Target, an acylphosphatase from Bacillota: MVRYFIKVKGKVQGVGFRKYTKKIAKRYNVVGWVRNVADGTVEAEIQGKVNGVDQVIKALNRGSSSSKVRSIEVNKMKGLKKYNSFKIIYNLKV

Starting antibody Fv, with its heavy (HC) and light (LC) chains each numbered sequentially: VH: EVKLLESGPGLVAPSESLSITCTISGFEFTDSDISWIRQPPGKGLEWLGVIEYDGSTSFNSLFKSRLSITRDNSKSQVFLEMDSLQTDDTAMYYCAKIELYIPFDYWGQGTSVTVSS VL: EIVMTQSPKFMSTSIGDRVNITCKATQNIDFELTWYQQKPGQSPQALIFLTKNRYTGVPARFTGSGSGTDFTLTINNVKSEDLADYFCLQHNSSPYTFGSGTKLEIK

Computed backbone of the complex, before any changes:
Amino acid sequence: MVRYFIKVKGKVQGVGFRKYTKKIAKRYNVVGWVRNVADGTVEAEIQGKVNGVDQVIKALNRGSSSSKVRSIEVNKMKGLKKYNSFKIIYNLKV
Amino acid sequence: EVKLLESGPGLVAPSESLSITCTISGFEFTDSDISWIRQPPGKGLEWLGVIEYDGSTSFNSLFKSRLSITRDNSKSQVFLEMDSLQTDDTAMYYCAKIELYIPFDYWGQGTSVTVSS
Amino acid sequence: EIVMTQSPKFMSTSIGDRVNITCKATQNIDFELTWYQQKPGQSPQALIFLTKNRYTGVPARFTGSGSGTDFTLTINNVKSEDLADYFCLQHNSSPYTFGSGTKLEIK
Repeated sequence: MVRYFIKVKGKVQGVGFRKYTKKIAKRYNVVGWVRNVADGTVEAEIQGKVNGVDQVIKALNRGSSSSKVRSIEVNKMKGLKKYNSFKIIYNLKV
Repeated sequence: EVKLLESGPGLVAPSESLSITCTISGFEFTDSDISWIRQPPGKGLEWLGVIEYDGSTSFNSLFKSRLSITRDNSKSQVFLEMDSLQTDDTAMYYCAKIELYIPFDYWGQGTSVTVSS
Repeated sequence: EIVMTQSPKFMSTSIGDRVNITCKATQNIDFELTWYQQKPGQSPQALIFLTKNRYTGVPARFTGSGSGTDFTLTINNVKSEDLADYFCLQHNSSPYTFGSGTKLEIK
């Protein structure tokens, strides 16, 4: 079981990228969250078995059909969190 | 900080076995997957196999019948054993902490193994 | 198994130049390719993962591109510290295989 924080750069907002990320995470039994960031990037935290998390990272690098992923950054997080699903976080205030 | 150091026999006779120890220092050994890679003189790198933090192993199929990789978490050590060496097994042997997506790849300095009669 | 063919085998270049090093795979490896740098007398160090993503601390003058079977490492504005051997690694399928290598020399 591993937990990663991922930042995705490119044309990744307003193109169904968060829904794509959630779909892929559910397919590979990965939990966590994904959100748009004001700087135009997408951030995600993903947690699961190594093989499932690897598949999500590859899918994020490829991107959804409407997106253009220029690059990704992957950071391994210390320890695990109690997640029960994969959720889209909507920034209601920001 | 993770540091890796290989220790091996230097010279091995043909048809004999090779045993190399990788000693790891640093606070994350028990979280670490350790790979073995070799580099024959004047040639490219060959991936041999990996041992995961939980003891699971995966091997290059070309070497699988001759390889064994084990770990001892209490000593922070990983062991490579290879049987039936031939002269073309002469190489620099490395252990490495390779995490394909993570910025903290670490390689040992390597240990030279010569197979000759 | 997948053979990775690098070109050129040797290259001599000047500081400030732009250098392209290519890897060609015998089978489709999607984008599952890592670039390594090995300076003289040192162990290999990773530069770029999943074709295009620089590891932390790798200068922006190193860029990666390609997909499928054809991949390129580009070094812009070559510096004296870029003297090294460069290798690609495919990790699409076992056995994982490295490219034959490219030696880069600085004039």

All structures and binding outcomes here were predicted by computer, not measured.

## Round 1: LC D30H, F31Y, F49Y

LC D30, in CDR-L1, formed a salt bridge with target R62, while LC F31 packed against target K58, N61 and R62. Framework residue LC F49 lay on target I72 and V74. Predicted binding with the three mutations worsened sharply, and the starting design remained the baseline. No reliable pose emerged. Losing the salt bridge or adding hydroxyls at packed sites may have contributed.

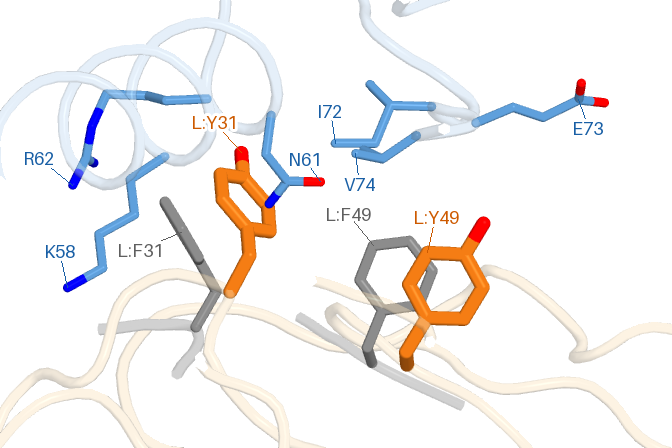
LC F49Y and F31Y overlaid on the starting pose near target K58, N61, R62, I72 and V74, with old side chains gray, new ones orange and target residues blue. Throughout, dashed lines are the polar contacts of just the one model drawn; the description keeps to bonds found in a majority of the models.

## Round 2: HC E52K

HC E52, in CDR-H2, had no stable contact with the target. Due to its replacement by lysine, the modelled interaction was greatly reinforced, and this variant became the baseline. The lysine made no stable contact either, so direct contacts did not explain the gain.

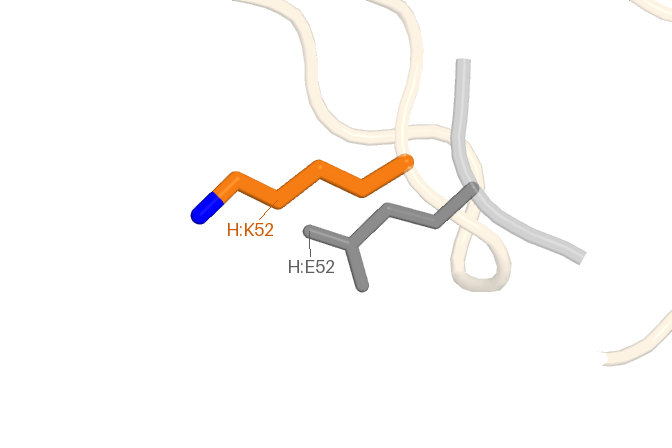
HC E52K overlaid on the variant's pose, with no target residue close enough to draw.

## Round 3: HC Y101R; LC F31Y, E32Y

HC Y101, in CDR-H3, hydrogen-bonded to target D54 and packed against D54, I57 and V74. LC F31 lay on target K58, N61 and R62, and LC E32 packed and paired with K58. The binder with these mutations was a much weaker predicted hit than the baseline and had no dependable pose. Arginine may have suited the nonpolar I57 and V74 poorly, and tyrosine could not preserve the salt bridge to K58.

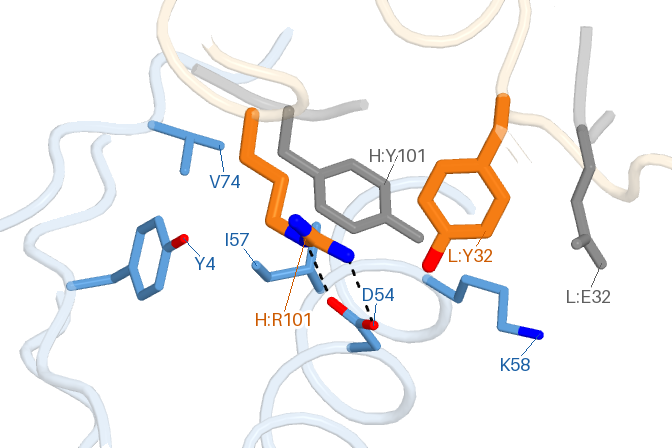
HC Y101R and LC E32Y near target D54, I57, K58 and V74.

## Round 4: LC F31Y, E32Y, K52S

LC F31 and E32 shared target K58, while LC K52, in CDR-L2, hydrogen-bonded to the target's V69 backbone and packed against R70. On this prediction, the mutations would make binding much weaker. The model could not place the variant with confidence. Serine probably lacked lysine's reach, although F31Y, common to all three unplaced variants so far, was also suspect.

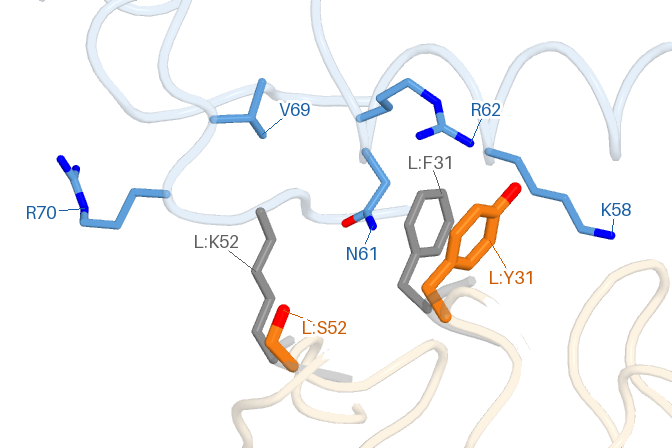
LC F31Y and K52S overlaid on the baseline pose near target K58, N61, R62, V69 and R70.

## Round 5: HC E28D, E99R, Y101F

HC E28, in CDR-H1, had no lasting target contact. In CDR-H3, E99 only grazed target Y4, and Y101 bonded to target D54 while covering I57 and V74. The mutated form was predicted to grip the target more tightly, and all three mutations entered the baseline.

HC R99 formed a salt bridge with target D54, hydrogen-bonded to Y4 and packed against both and V50. HC F101 kept the ring's packing without the hydroxyl bond, and D28 remained out of contact. The HC L100 backbone also gained a hydrogen bond to target D54, and LC L50 met target K58. Replacing a negative charge with a positive one near D54 probably helped, though this round could not separate the mutations.

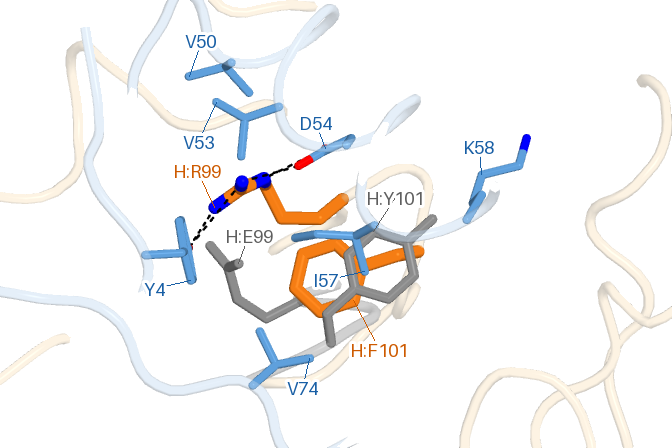
HC Y101F and E99R overlaid on the variant's pose near target Y4, V50, D54, I57 and V74.

## Round 6: HC R99N

HC R99 engaged target Y4, V50 and D54. The predicted affinity of the R99N variant, set against the baseline, came out far behind. Asparagine merely brushed those three residues, and LC L50 lost its packing on target K58. This single mutation isolated the arginine's value, which likely lay in its length and positive charge.

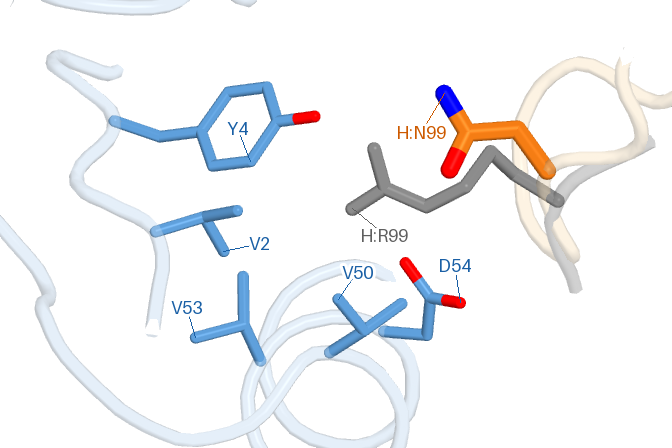
HC R99N near target Y4, V50 and D54.

## Round 7: HC R99W, F101Y; LC F31R

HC R99 paired with target D54, HC F101 covered target D54, I57 and V74, and LC F31 rested on target K58, N61 and R62. Computed binding with these mutations worsened markedly.

The pose shifted. HC W99 packed on target V50, N51 and D54, HC Y101 traded V74 for K58, and LC R31 hydrogen-bonded to target N61 and V69. HC D31 gained bonds to target N51, but the salt bridges to D54 and R62 disappeared. The new contacts apparently could not replace those charge pairs.

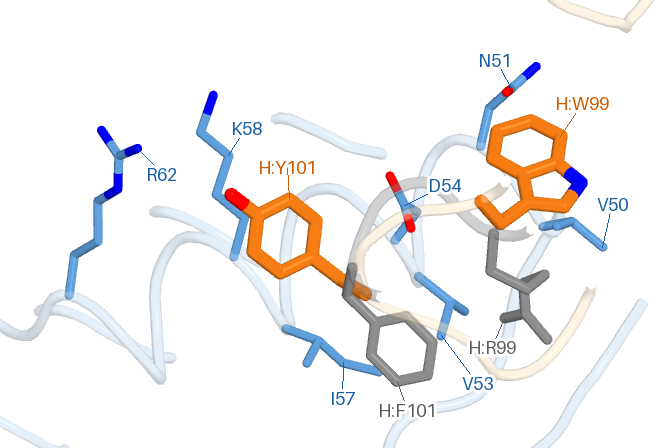
HC F101Y and R99W near target V50, N51, D54, I57 and K58.

## Round 8: HC R99S, F101Y; LC L33V

HC R99 and F101 both contacted target D54, whereas LC L33, in CDR-L1, had no steady partner. Due to these mutations, the predicted interaction was severely undermined. Neither HC S99 nor LC V33 held a target contact, HC Y101 met target K58 instead of V74, and the HC L100 backbone bond to D54 was lost. Given round 6, removing the arginine was the likeliest cause.

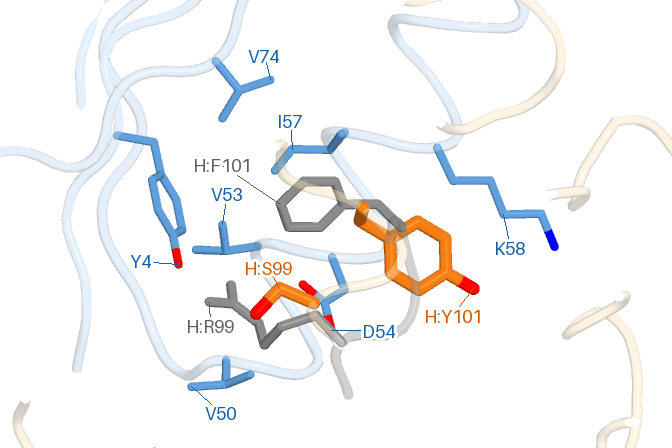
HC F101Y and R99S near target Y4, D54, I57, K58 and V74.

## Round 9: HC S58R, I98T; LC Y55K

HC S58 in CDR-H2, HC I98 in CDR-H3 and LC Y55 in CDR-L2 all lacked stable target contacts. The binder carrying these mutations was a stronger predicted hit and became the baseline. None of the new residues gained a steady partner, and LC E32 lost its packing on target K58 while keeping the salt bridge. The contacts left the improvement unexplained.

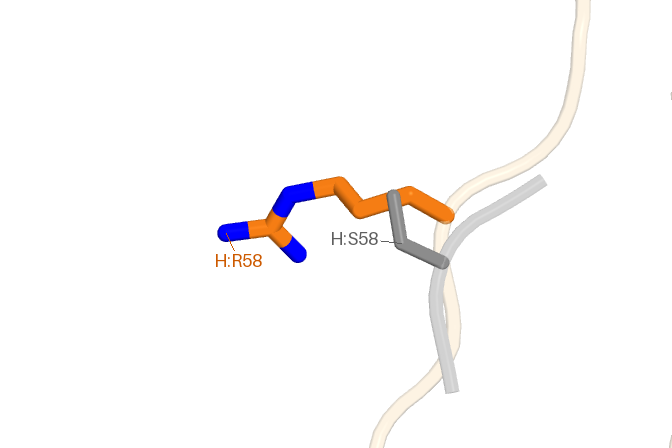
HC S58R, with no target residue near enough to show.

## Round 10: HC L100V; LC K52H, N53A

HC L100 packed on target D54 and Q55, with a backbone bond to D54. LC K52 reached target V69 and R70, and LC N53 hydrogen-bonded to target N61 and the I72 backbone. On this prediction, the mutations would weaken binding greatly. HC V100 kept only its packing on D54, LC H52 exchanged the V69 bond for one to N61, and LC A53 touched I72 but lost both hydrogen bonds. The shorter side chains probably left too few polar links.

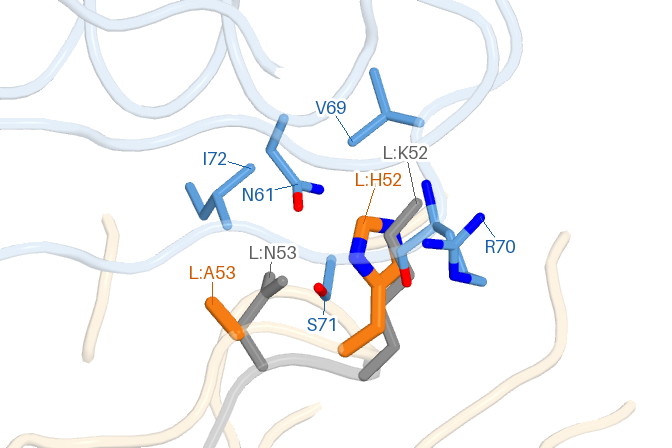
LC K52H and N53A near target N61, V69, R70, S71 and I72.

## Round 11: LC E32D, L50I, K52W

LC E32 paired with target K58, LC L50 packed on K58 and N61, and LC K52 bonded to the target's V69 backbone. This form of the binder was expected to grip far less tightly. LC D32 preserved the salt bridge, but I50 and W52 both bonded to target N61, giving up K58 and R70 respectively. LC F49 also lost target I72 and V74, suggesting that the reshaped CDR-L2 disturbed the neighboring hydrophobic contact.

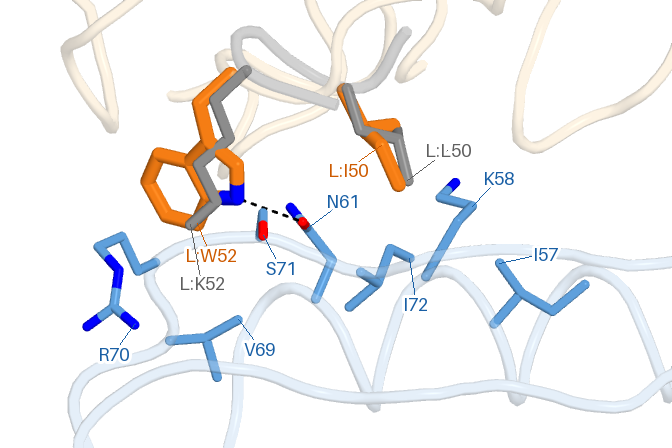
LC K52W and L50I near target K58, N61, V69, R70 and I72.

## Round 12: HC D31S, R99S, F101Y

HC D31, in CDR-H1, hydrogen-bonded to the target's M1 backbone, while HC R99 and F101 flanked target D54. The variant's modelled affinity came out far behind the baseline. Neither serine kept a stable contact, and HC Y101 packed on target Y4, I57 and V74 but not D54. Again, the missing arginine offered the simplest explanation.

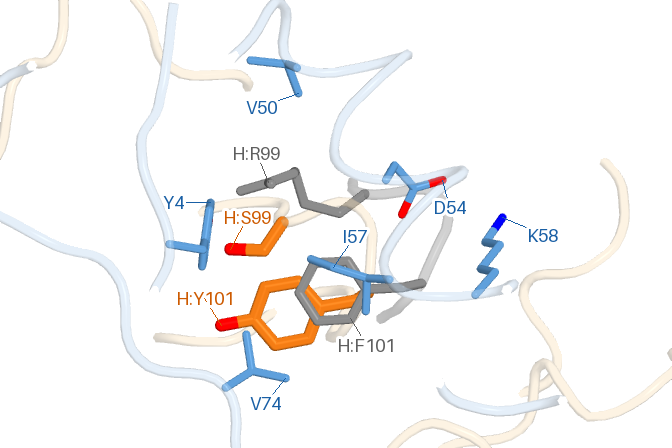
HC F101Y and R99S near target Y4, V50, D54, I57 and V74.

## Round 13: LC F49R

LC F49 lay against I72 and V74 on a target strand. Predicted binding with F49R worsened sharply, and no credible pose was found. This lone mutation suggested that the two nonpolar side chains needed a hydrophobic partner and accommodated a charged group poorly.

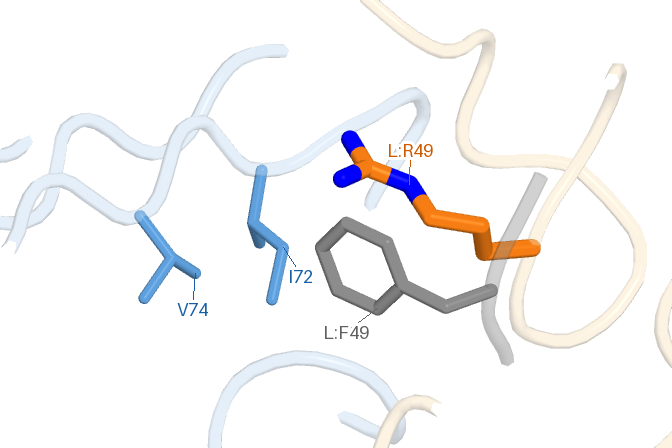
LC F49R near target I72 and V74.

## Round 14: HC R99S; LC L50F, K52F

HC R99 linked target Y4 and D54, LC L50 touched target K58 and N61, and LC K52 reached target V69 and R70. Due to these mutations, the computed interaction was heavily undermined. The variant had no reliable placement. Losing the arginine probably hurt, and two new rings may have crowded CDR-L2.

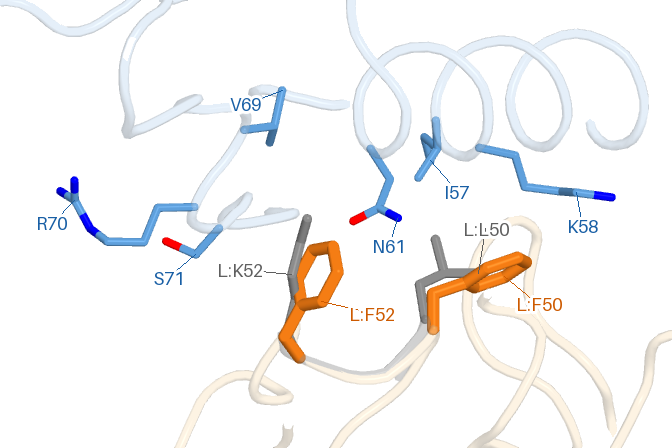
LC L50F and K52F overlaid on the baseline pose near target K58, N61, V69 and R70.

## Round 15: HC D31A; LC E32L, F49G

HC D31 bonded to target M1, LC E32 paired with target K58, and LC F49 covered target I72 and V74. The resulting binder was a far weaker predicted hit. In a shifted pose, HC A31 made a backbone bond to target K76, LC L32 packed on K58 without a charge pair, and LC G49 had no steady contact. HC R99 also lost its bond to target Y4. Removing both the ring and the salt bridge plausibly let the binder slide.

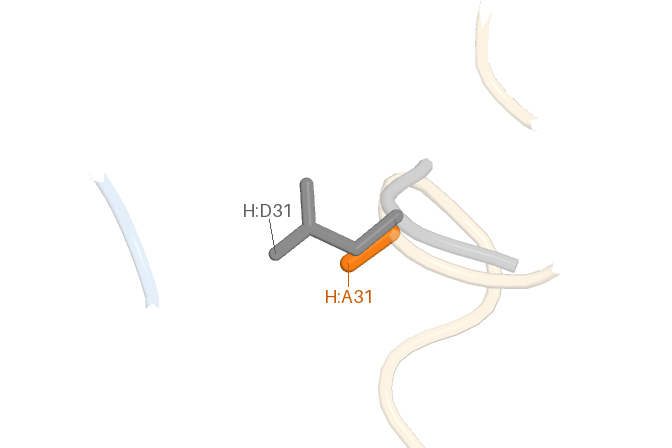
HC D31A overlaid on the variant's pose, with no target residue within drawing range.

## What the predictions favored

The best design came from round 9 and was predicted to bind far better than the start, with a confidently modelled interface. It carried HC E28D, E52K, S58R, I98T, E99R and Y101F, and LC Y55K.

Final sequence: VH: EVKLLESGPGLVAPSESLSITCTISGFDFTDSDISWIRQPPGKGLEWLGVIKYDGSTRFNSLFKSRLSITRDNSKSQVFLEMDSLQTDDTAMYYCAKTRLFIPFDYWGQGTSVTVSS VL: EIVMTQSPKFMSTSIGDRVNITCKATQNIDFELTWYQQKPGQSPQALIFLTKNRKTGVPARFTGSGSGTDFTLTINNVKSEDLADYFCLQHNSSPYTFGSGTKLEIK

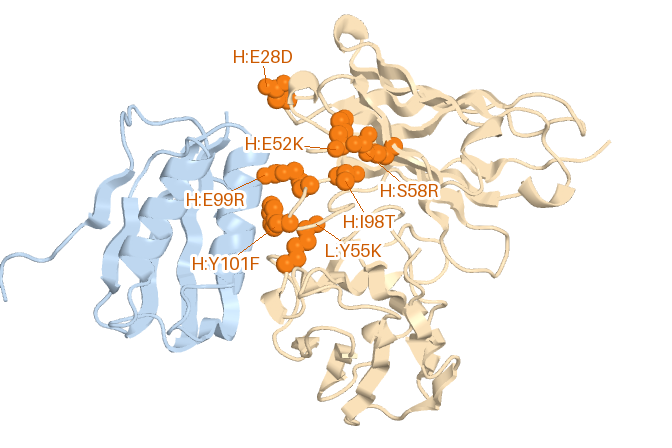
The final complex, with the target pale blue, the binder pale orange and side chains differing from the start as orange spheres.

Single mutations gave the clearest support for a long, positive side chain at HC 99, facing target D54 and Y4, and a hydrophobic ring at LC 49, over target I72 and V74. They also favored lysine at HC 52, for reasons the contacts did not reveal.

Evidence elsewhere came from combined mutations. The preferred designs kept an aromatic ring at HC 101 against target I57 and V74, and leucine at HC 100 beside target D54 and Q55. Acidic LC 30 and 32 paired with target R62 and K58, alongside nonpolar LC F31 and L50. LC K52 and N53 supplied hydrogen bonds to the target's V69 and I72 backbones.

The predictions argued against shortening or neutralizing HC R99 and against placing charge at LC 49. More tentatively, they disfavored tyrosine at LC 31, rings at LC 52 and removal of the acidic partners of target K58 and R62.